The target is a ChrR-like cupin domain-containing protein from Dikarya.

Target sequence: MAATQKEFSDSPARPPVGTSPSSRTASPWYSVGPGIWELLLNGDASTHEKSVLQWYEPNSLSANDQIITHTYIEEVILVEGELEDLTLGMAWSSGAYAYRNPGMKHGPYKASKQGCLMFVRTSSPA

Starting minibinder sequence: MIDVVKFMKEHPKTQFEYAYDLIEIAKEEGDLELIDFVTEGVKTMVREDSRNYLLRKLEEARQ

Backbone model:
Amino acid sequence: MAATQKEFSDSPARPPVGTSPSSRTASPWYSVGPGIWELLLNGDASTHEKSVLQWYEPNSLSANDQIITHTYIEEVILVEGELEDLTLGMAWSSGAYAYRNPGMKHGPYKASKQGCLMFVRTSSPA
Amino acid sequence: MIDVVKFMKEHPKTQFEYAYDLIEIAKEEGDLELIDFVTEGVKTMVREDSRNYLLRKLEEARQ
């Protein structure tokens, strides 16, 4: 439930591009939208208290077609590929970082031809 | 009776694929009651992008 102490371990292979959202072969990755996969690294998948990897397949869009806001704190660093902010018309690549307080408007996003892998930490505000 | 809300709350990692499949079944069968049950389950999802996507698909399925 709460985050636990962990040593380094290799990440499971990402699902092949085009894997159906319903595919059990993607385990332990799970679908969170068309072409978008999540891997729980720590914390609780049923809450906003988690650390995850998210993989946007090449050219995939965030599922929300409007500007996004959250009720939780979101911290993101891009690990691989590129992510375009469709509102700003700007793209970001590996090493790009975002910290979003509740209510911050952002996105929607589109992954580049290479896709985009990112680390995301979410938490509830105090 | 199918308890979609309870299942989705208990299985956060399979919520999307579960609802995704149920929407297709409901469309294929013209089952408006199932659409209503899935809608209530989808409303409980934590991730906004996924929830909004599925709510759009559910609204389309009502047509």

All structures and binding effects described here are predicted by computation, not measured at the bench.

The first mutant makes two changes to the binder, V46→I in a loop and N52→Y in helix 4. V46 rests against target H48, while N52 only grazes target N64. Together the mutations are predicted to boost binding, and this mutant becomes the incumbent, the design on which later mutants are built and against which they are judged. I46 reaches target T47 as well as H48, and Y52 lies against target N64 and Q66 and hydrogen-bonds to D65. Both larger side chains probably cover more surface, though their contributions cannot be separated.

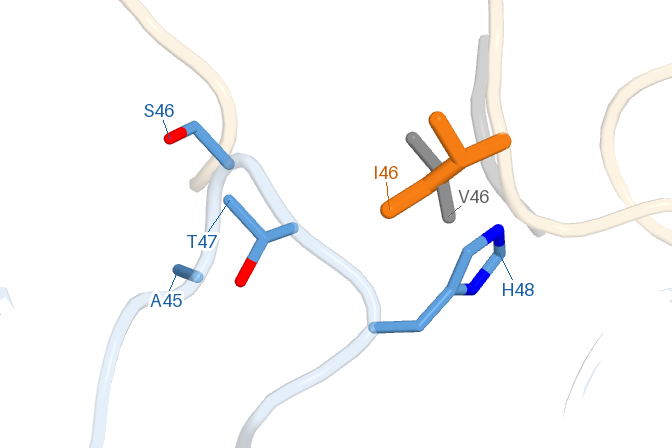
V46→I beside target T47 and H48, with the old side chain in gray, the new one in orange and target residues in blue. Dashes in these pictures mark polar contacts in a single prediction; the text counts only contacts that most of the models share.

The next mutant pairs D49→H with the reversion Y52→N, both in helix 4. D49 sits against target A63 and N64, and Y52 spans target N64, D65 and Q66. Predicted binding is weaker. The mutant has no reliable placement on the target, so its contacts are unknown; losing the tyrosine ring, the aspartate or both could be responsible.

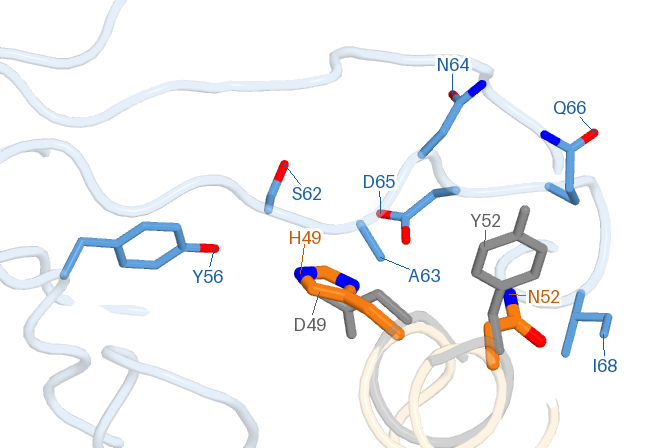
D49→H and Y52→N near target A63, N64, D65 and Q66.

S50→T adds a methyl group to a helix 4 serine that hydrogen-bonds to the backbone of target V32. The mutation is computed to be unfavorable. Yet T50 keeps that bond and adds nonpolar contact with V32. Elsewhere, binder F16 reaches target P34, binder R47 hydrogen-bonds to target Y56, and binder D49 to the backbone of target A63. These gains do not explain the result.

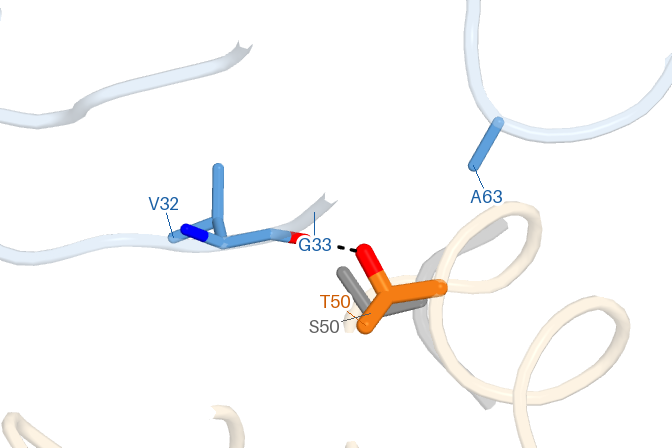
S50→T with target V32, G33 and A63.

K13→M and F16→S come together. K13, in a binder loop, lies across target Y30, L40 and A45, while F16 in helix 2 covers target P21 and the strand residues S31, V32 and G33. The mutant scores far below the incumbent, and its bound arrangement is uncertain. Removing the aromatic ring is the likelier cause, since methionine retains a long nonpolar chain, but neither change is isolated.

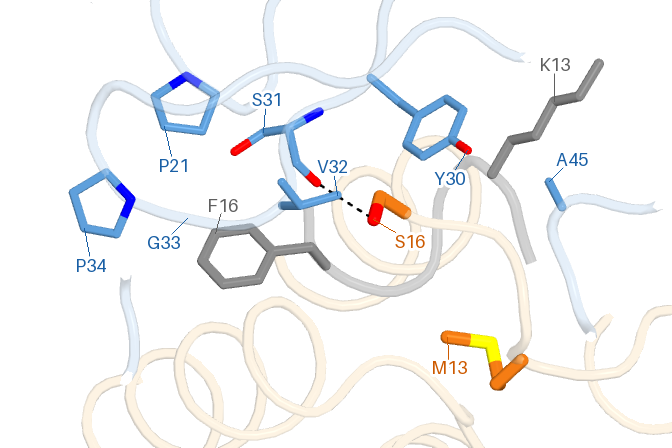
K13→M and F16→S near target P21, Y30, V32 and A45.

D49→F puts an aromatic ring in place of the helix 4 aspartate that touches target A63 and N64. This is predicted to diminish binding sharply, and no dependable complex emerges. A bulky hydrophobe probably fits poorly against this largely polar target loop, which would also be consistent with the earlier histidine mutant.

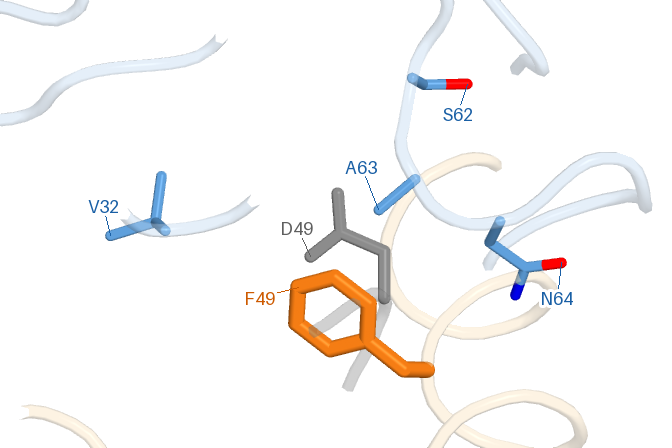
D49→F overlaid on the incumbent's pose, beside target S62, A63 and N64.

Another mutant combines K13→E with E48→Y. K13 contacts target Y30, L40 and A45. In the incumbent, E48 of helix 4 leans on target H70 and hydrogen-bonds to H70, Y72 and the backbone of T71. Predicted binding is much weaker, with the binder's position unresolved. Glutamate may suit the nonpolar patch poorly, and tyrosine is unlikely to reproduce a carboxylate's hydrogen bonds.

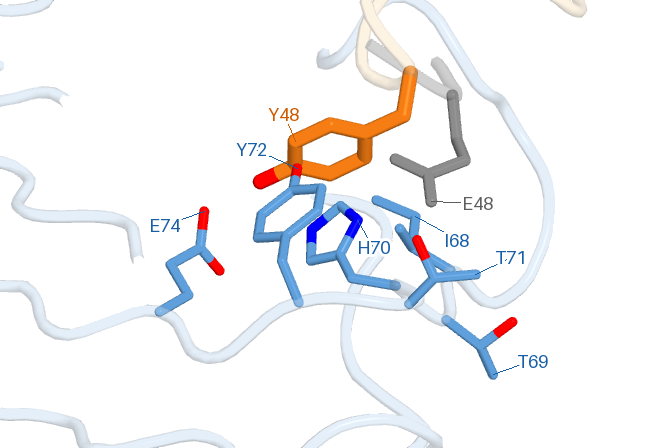
E48→Y overlaid on the incumbent's pose, next to target H70, T71 and Y72.

P12→I replaces a loop proline that meets target A45 and S46, and E17→K reverses the charge of a helix 2 residue touching target S22. The pair is computed to be strongly unfavorable. There is no trustworthy structure to interpret. The proline may help hold the loop's shape, or the lysine may be repelled by nearby target R24.

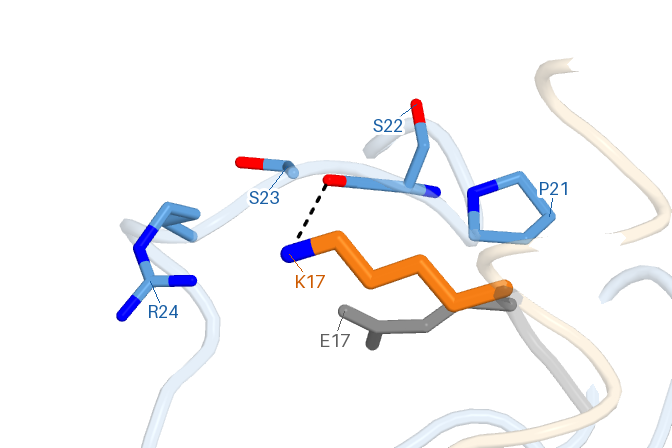
E17→K alongside target P21, S22, S23 and R24.

I46→S and R47→I alter adjacent binder loop residues. I46 lies against target T47 and H48, and R47 against target V32. The combination is predicted to diminish binding greatly, and the new contacts cannot be assigned. Serine gives up nonpolar surface, while a branched isoleucine at position 47 may sit awkwardly near the charged target E38.

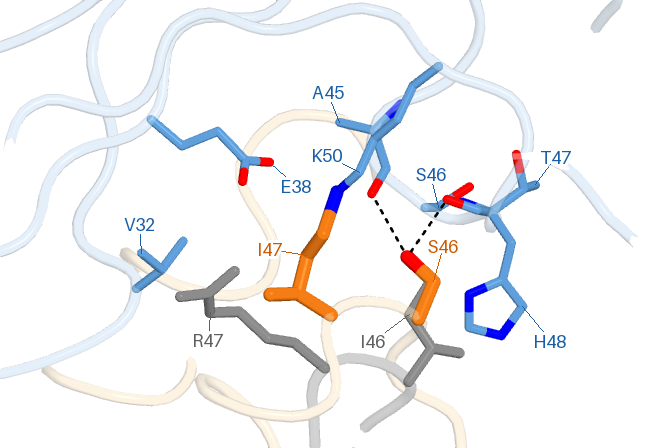
I46→S and R47→I near target V32, E38, T47 and H48.

R47→W changes only the loop arginine that rests on target V32. The mutant scores below the incumbent. W47 nevertheless touches target V32, E38, K50, Y72 and T122, and hydrogen-bonds to E38. The wider contact does not account for the loss, though burying charged target groups under a large ring may carry a cost.

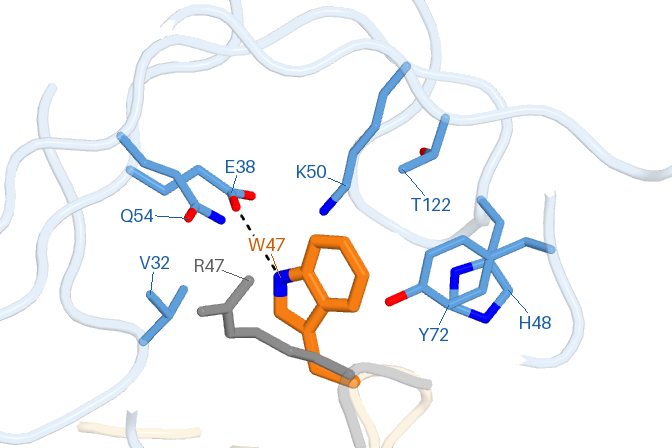
R47→W among target V32, E38, K50, Y72 and T122.

K13→N places a short amide where the loop lysine stretches over target Y30, L40 and A45. Predicted binding is weaker, and the binding mode is left in doubt. The patch is mostly nonpolar, so lysine probably contributes through its hydrocarbon stem, which asparagine lacks.

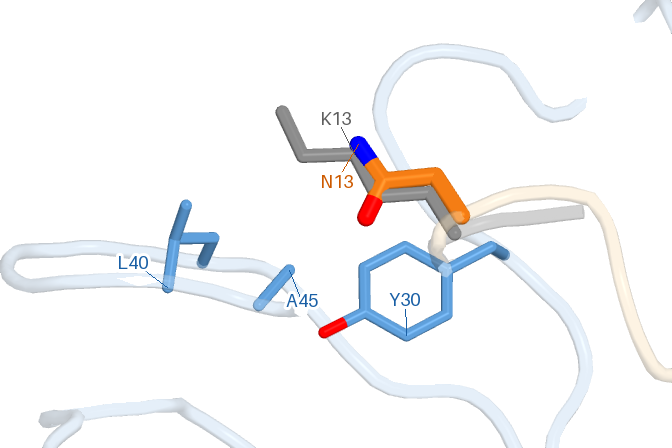
K13→N facing target Y30, L40 and A45.

F16→T and E48→L affect separate helices of the binder. F16 covers target P21 and S31 through G33, while E48 hydrogen-bonds to target H70, T71 and Y72. The result is computed to be highly unfavorable, with no credible placement of the binder. Threonine offers much less surface than phenylalanine, and leucine's side chain cannot hydrogen-bond, so both regions may suffer.

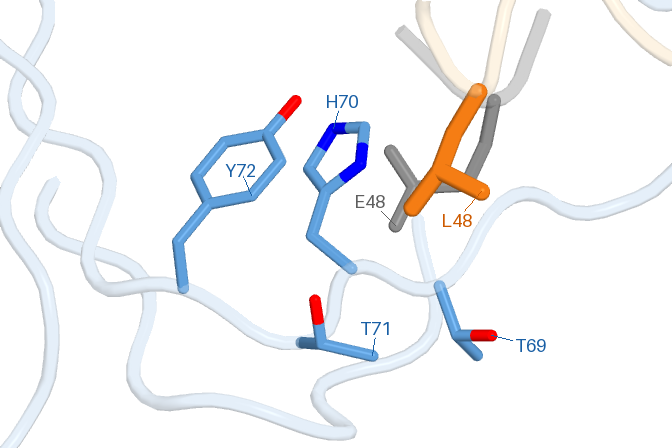
E48→L overlaid on the incumbent's pose, by target T69 through Y72.

D21→S and E48→K each remove a negative charge. D21 in helix 2 hydrogen-bonds to target S22, and E48 to the target loop from H70 to Y72. This mutant scores far below the incumbent, and its contacts cannot be read reliably. Lysine's inability to accept the glutamate's hydrogen bonds is a plausible cause, although the change at position 21 may contribute.

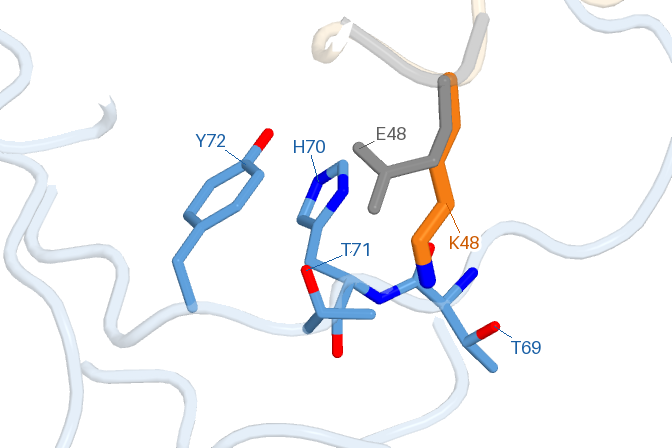
E48→K overlaid on the incumbent's pose, near target H70, T71 and Y72.

F16→R replaces just the helix 2 ring that lies over target P21, S31, V32 and G33. Predicted binding is far weaker, and the complex is poorly defined. Here the loss belongs to position 16 alone. Taken with the serine and threonine mutants, it suggests that this stretch of target strand needs a broad hydrophobic partner.

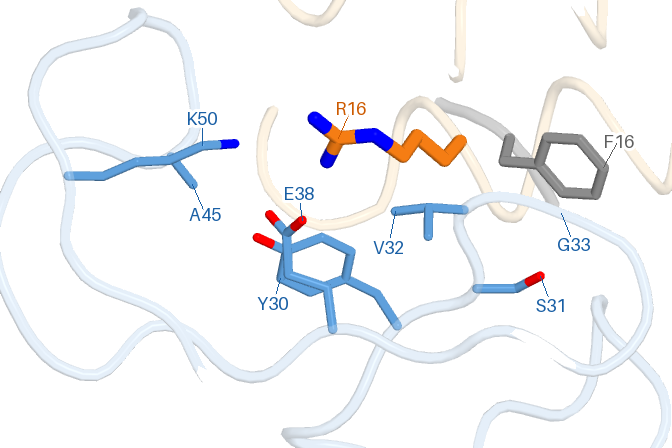
F16→R beside target Y30, S31, V32 and G33.

I46→S and E48→L now appear together. I46 contacts target T47 and H48, and E48 bonds to target H70, T71 and Y72. The pair is predicted to diminish binding. The new serine only brushes target H48, and L48 settles against target I68 without the glutamate's hydrogen bonds. Binder Y52 also loses target Q66, and binder R56 loses its salt bridge to target D65. These losses probably explain the decline. It is milder than when either mutation accompanies R47→I or F16→T above, hinting that those partners do harm of their own.

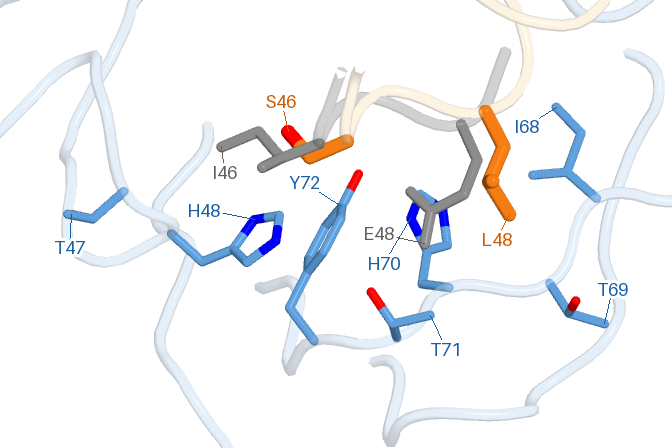
I46→S and E48→L with target T47, H48, I68 and H70.

K13→L comes with R56→K. K13 lies on target Y30, L40 and A45, and R56 in helix 4 forms the salt bridge with target D65. Predicted binding is stronger, and both mutations pass into the new incumbent. L13 touches the same patch, K56 keeps the salt bridge, and binder E17 gains a hydrogen bond to the backbone of target S31. Leucine plausibly suits the nonpolar patch better than lysine does, but it cannot be credited separately from K56.

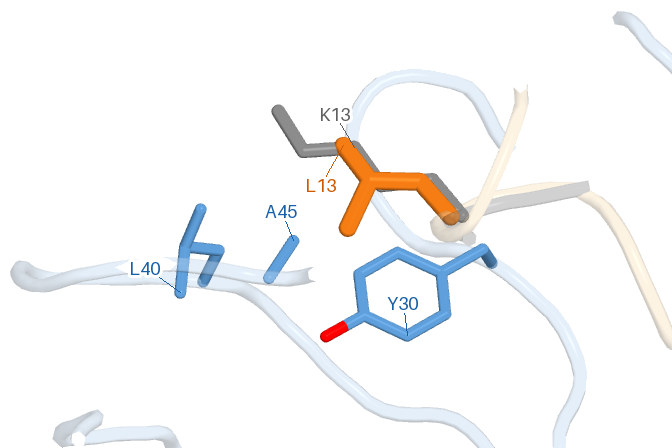
K13→L against target Y30, L40 and A45.

R47→N shortens the loop arginine, which in this incumbent touches target V32 and forms a salt bridge with target E38. The mutant scores far above the incumbent and takes its place. N47 makes only glancing contact with either residue, but neighboring binder E48 picks up contact with target H48 and H70 and a hydrogen bond to the T71 backbone. Binder E17 loses its bond to target S31, and binder Y52 its contact with target Q66. A small polar residue may let E48 seat better than bulky tryptophan, long arginine or branched isoleucine allows, making the benefit indirect.

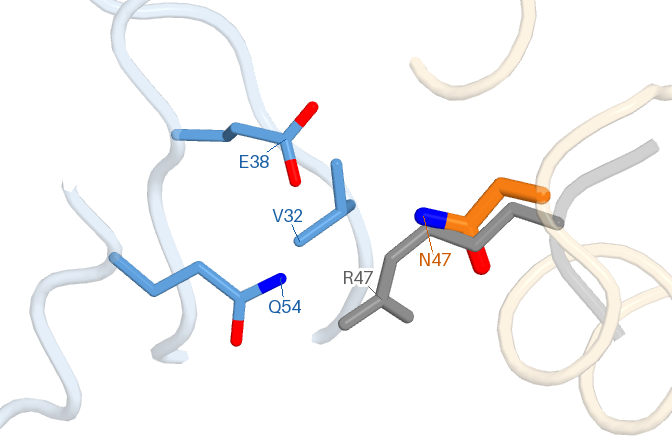
R47→N near target V32, E38 and Q54.

D21→E lengthens the helix 2 aspartate that hydrogen-bonds to target S22. Predicted binding is essentially unchanged, and the incumbent keeps D21. E21 loses the bond and only skims S22, suggesting that this interaction contributes little.

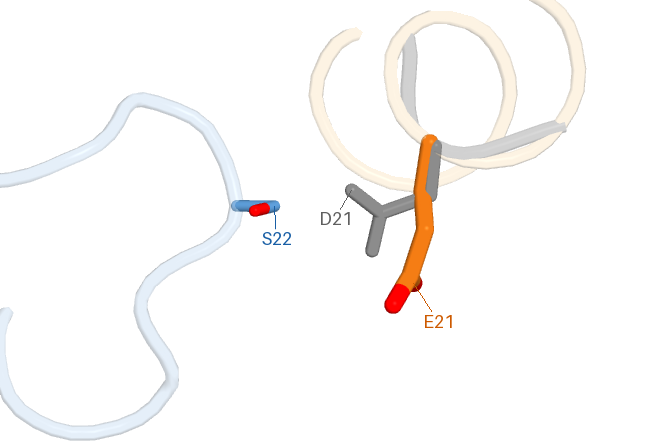
D21→E next to target S22.

E48→D and Y52→D put aspartates into helix 4. E48 now nestles among target H48, H70, T71 and Y72, bonding to both the side chain and backbone of T71. Y52 touches target N64 and hydrogen-bonds to D65. The pair is computed to be strongly unfavorable. D48 scarcely reaches target T69 through Y72, D52 hardly meets target N64, and binder D49 loses its contact and hydrogen bond with target H70. Both replacements are probably too short, and D52 may also repel target D65.

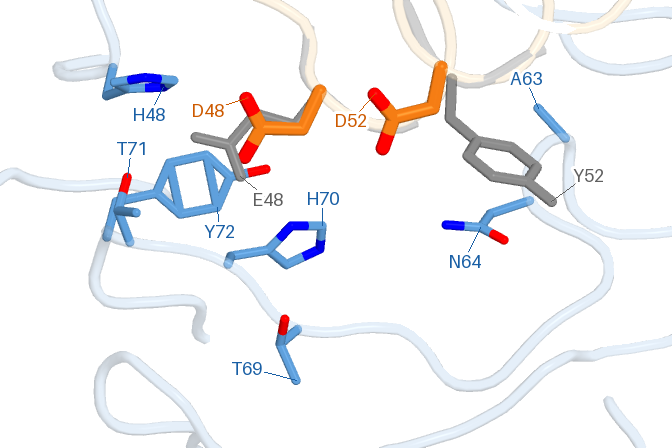
E48→D and Y52→D near target H48, N64, H70, T71 and Y72.

The best design overall is the incumbent carrying K13→L, V46→I, R47→N, N52→Y and R56→K. Its predicted binding is far stronger than that of the starting design, and its interface is modelled with confidence.

Final sequence: MIDVVKFMKEHPLTQFEYAYDLIEIAKEEGDLELIDFVTEGVKTMINEDSRYYLLKKLEEARQ

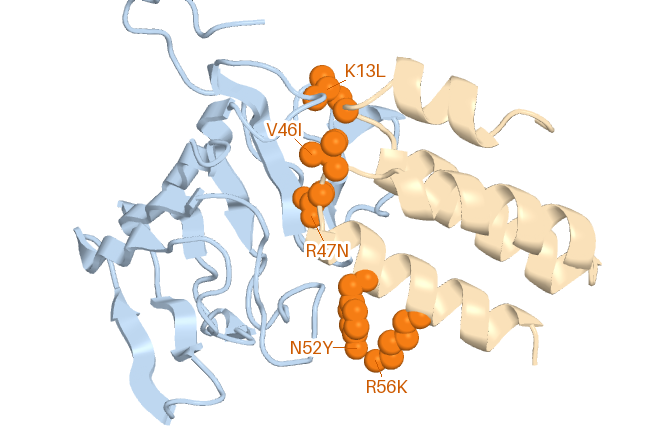
The whole final complex, with the target in pale blue, the binder in pale orange and side chains that differ from the start as orange spheres.

The predictions favor a binder that combines hydrophobic cover over the target's strands with polar contacts to its loops. On the hydrophobic side, binder F16 over target P21 and S31 through G33 is the clearest anchor. Position 13 appears to need nonpolar surface, such as leucine's, against target Y30, L40 and A45. Isoleucine at 46, beside target T47 and H48, is also favored, though it is only ever tested alongside another change.

On the polar side, helix 4 carries the interface. The favored set is glutamate at 48 reaching target H70 through Y72, aspartate at 49 bonding to target N64 and H70, serine at 50 on the target V32 backbone, and tyrosine at 52 with a positive residue at 56 engaging target D65. The evidence at 48, 52 and 56 comes from paired mutations. Binder Y20 and Y53 also contact the target but are untested, while position 21 tolerates either acid.

Binder position 47 fares best as a small, polar asparagine, even at the price of a salt bridge. The predictions disfavor small or charged replacements for F16, short polar residues at 13, rings at 47 or 49, threonine at 50, the combined replacement of P12 and E17, and every mutant that gives up E48. Extra contacts alone are a poor guide to predicted binding on this target.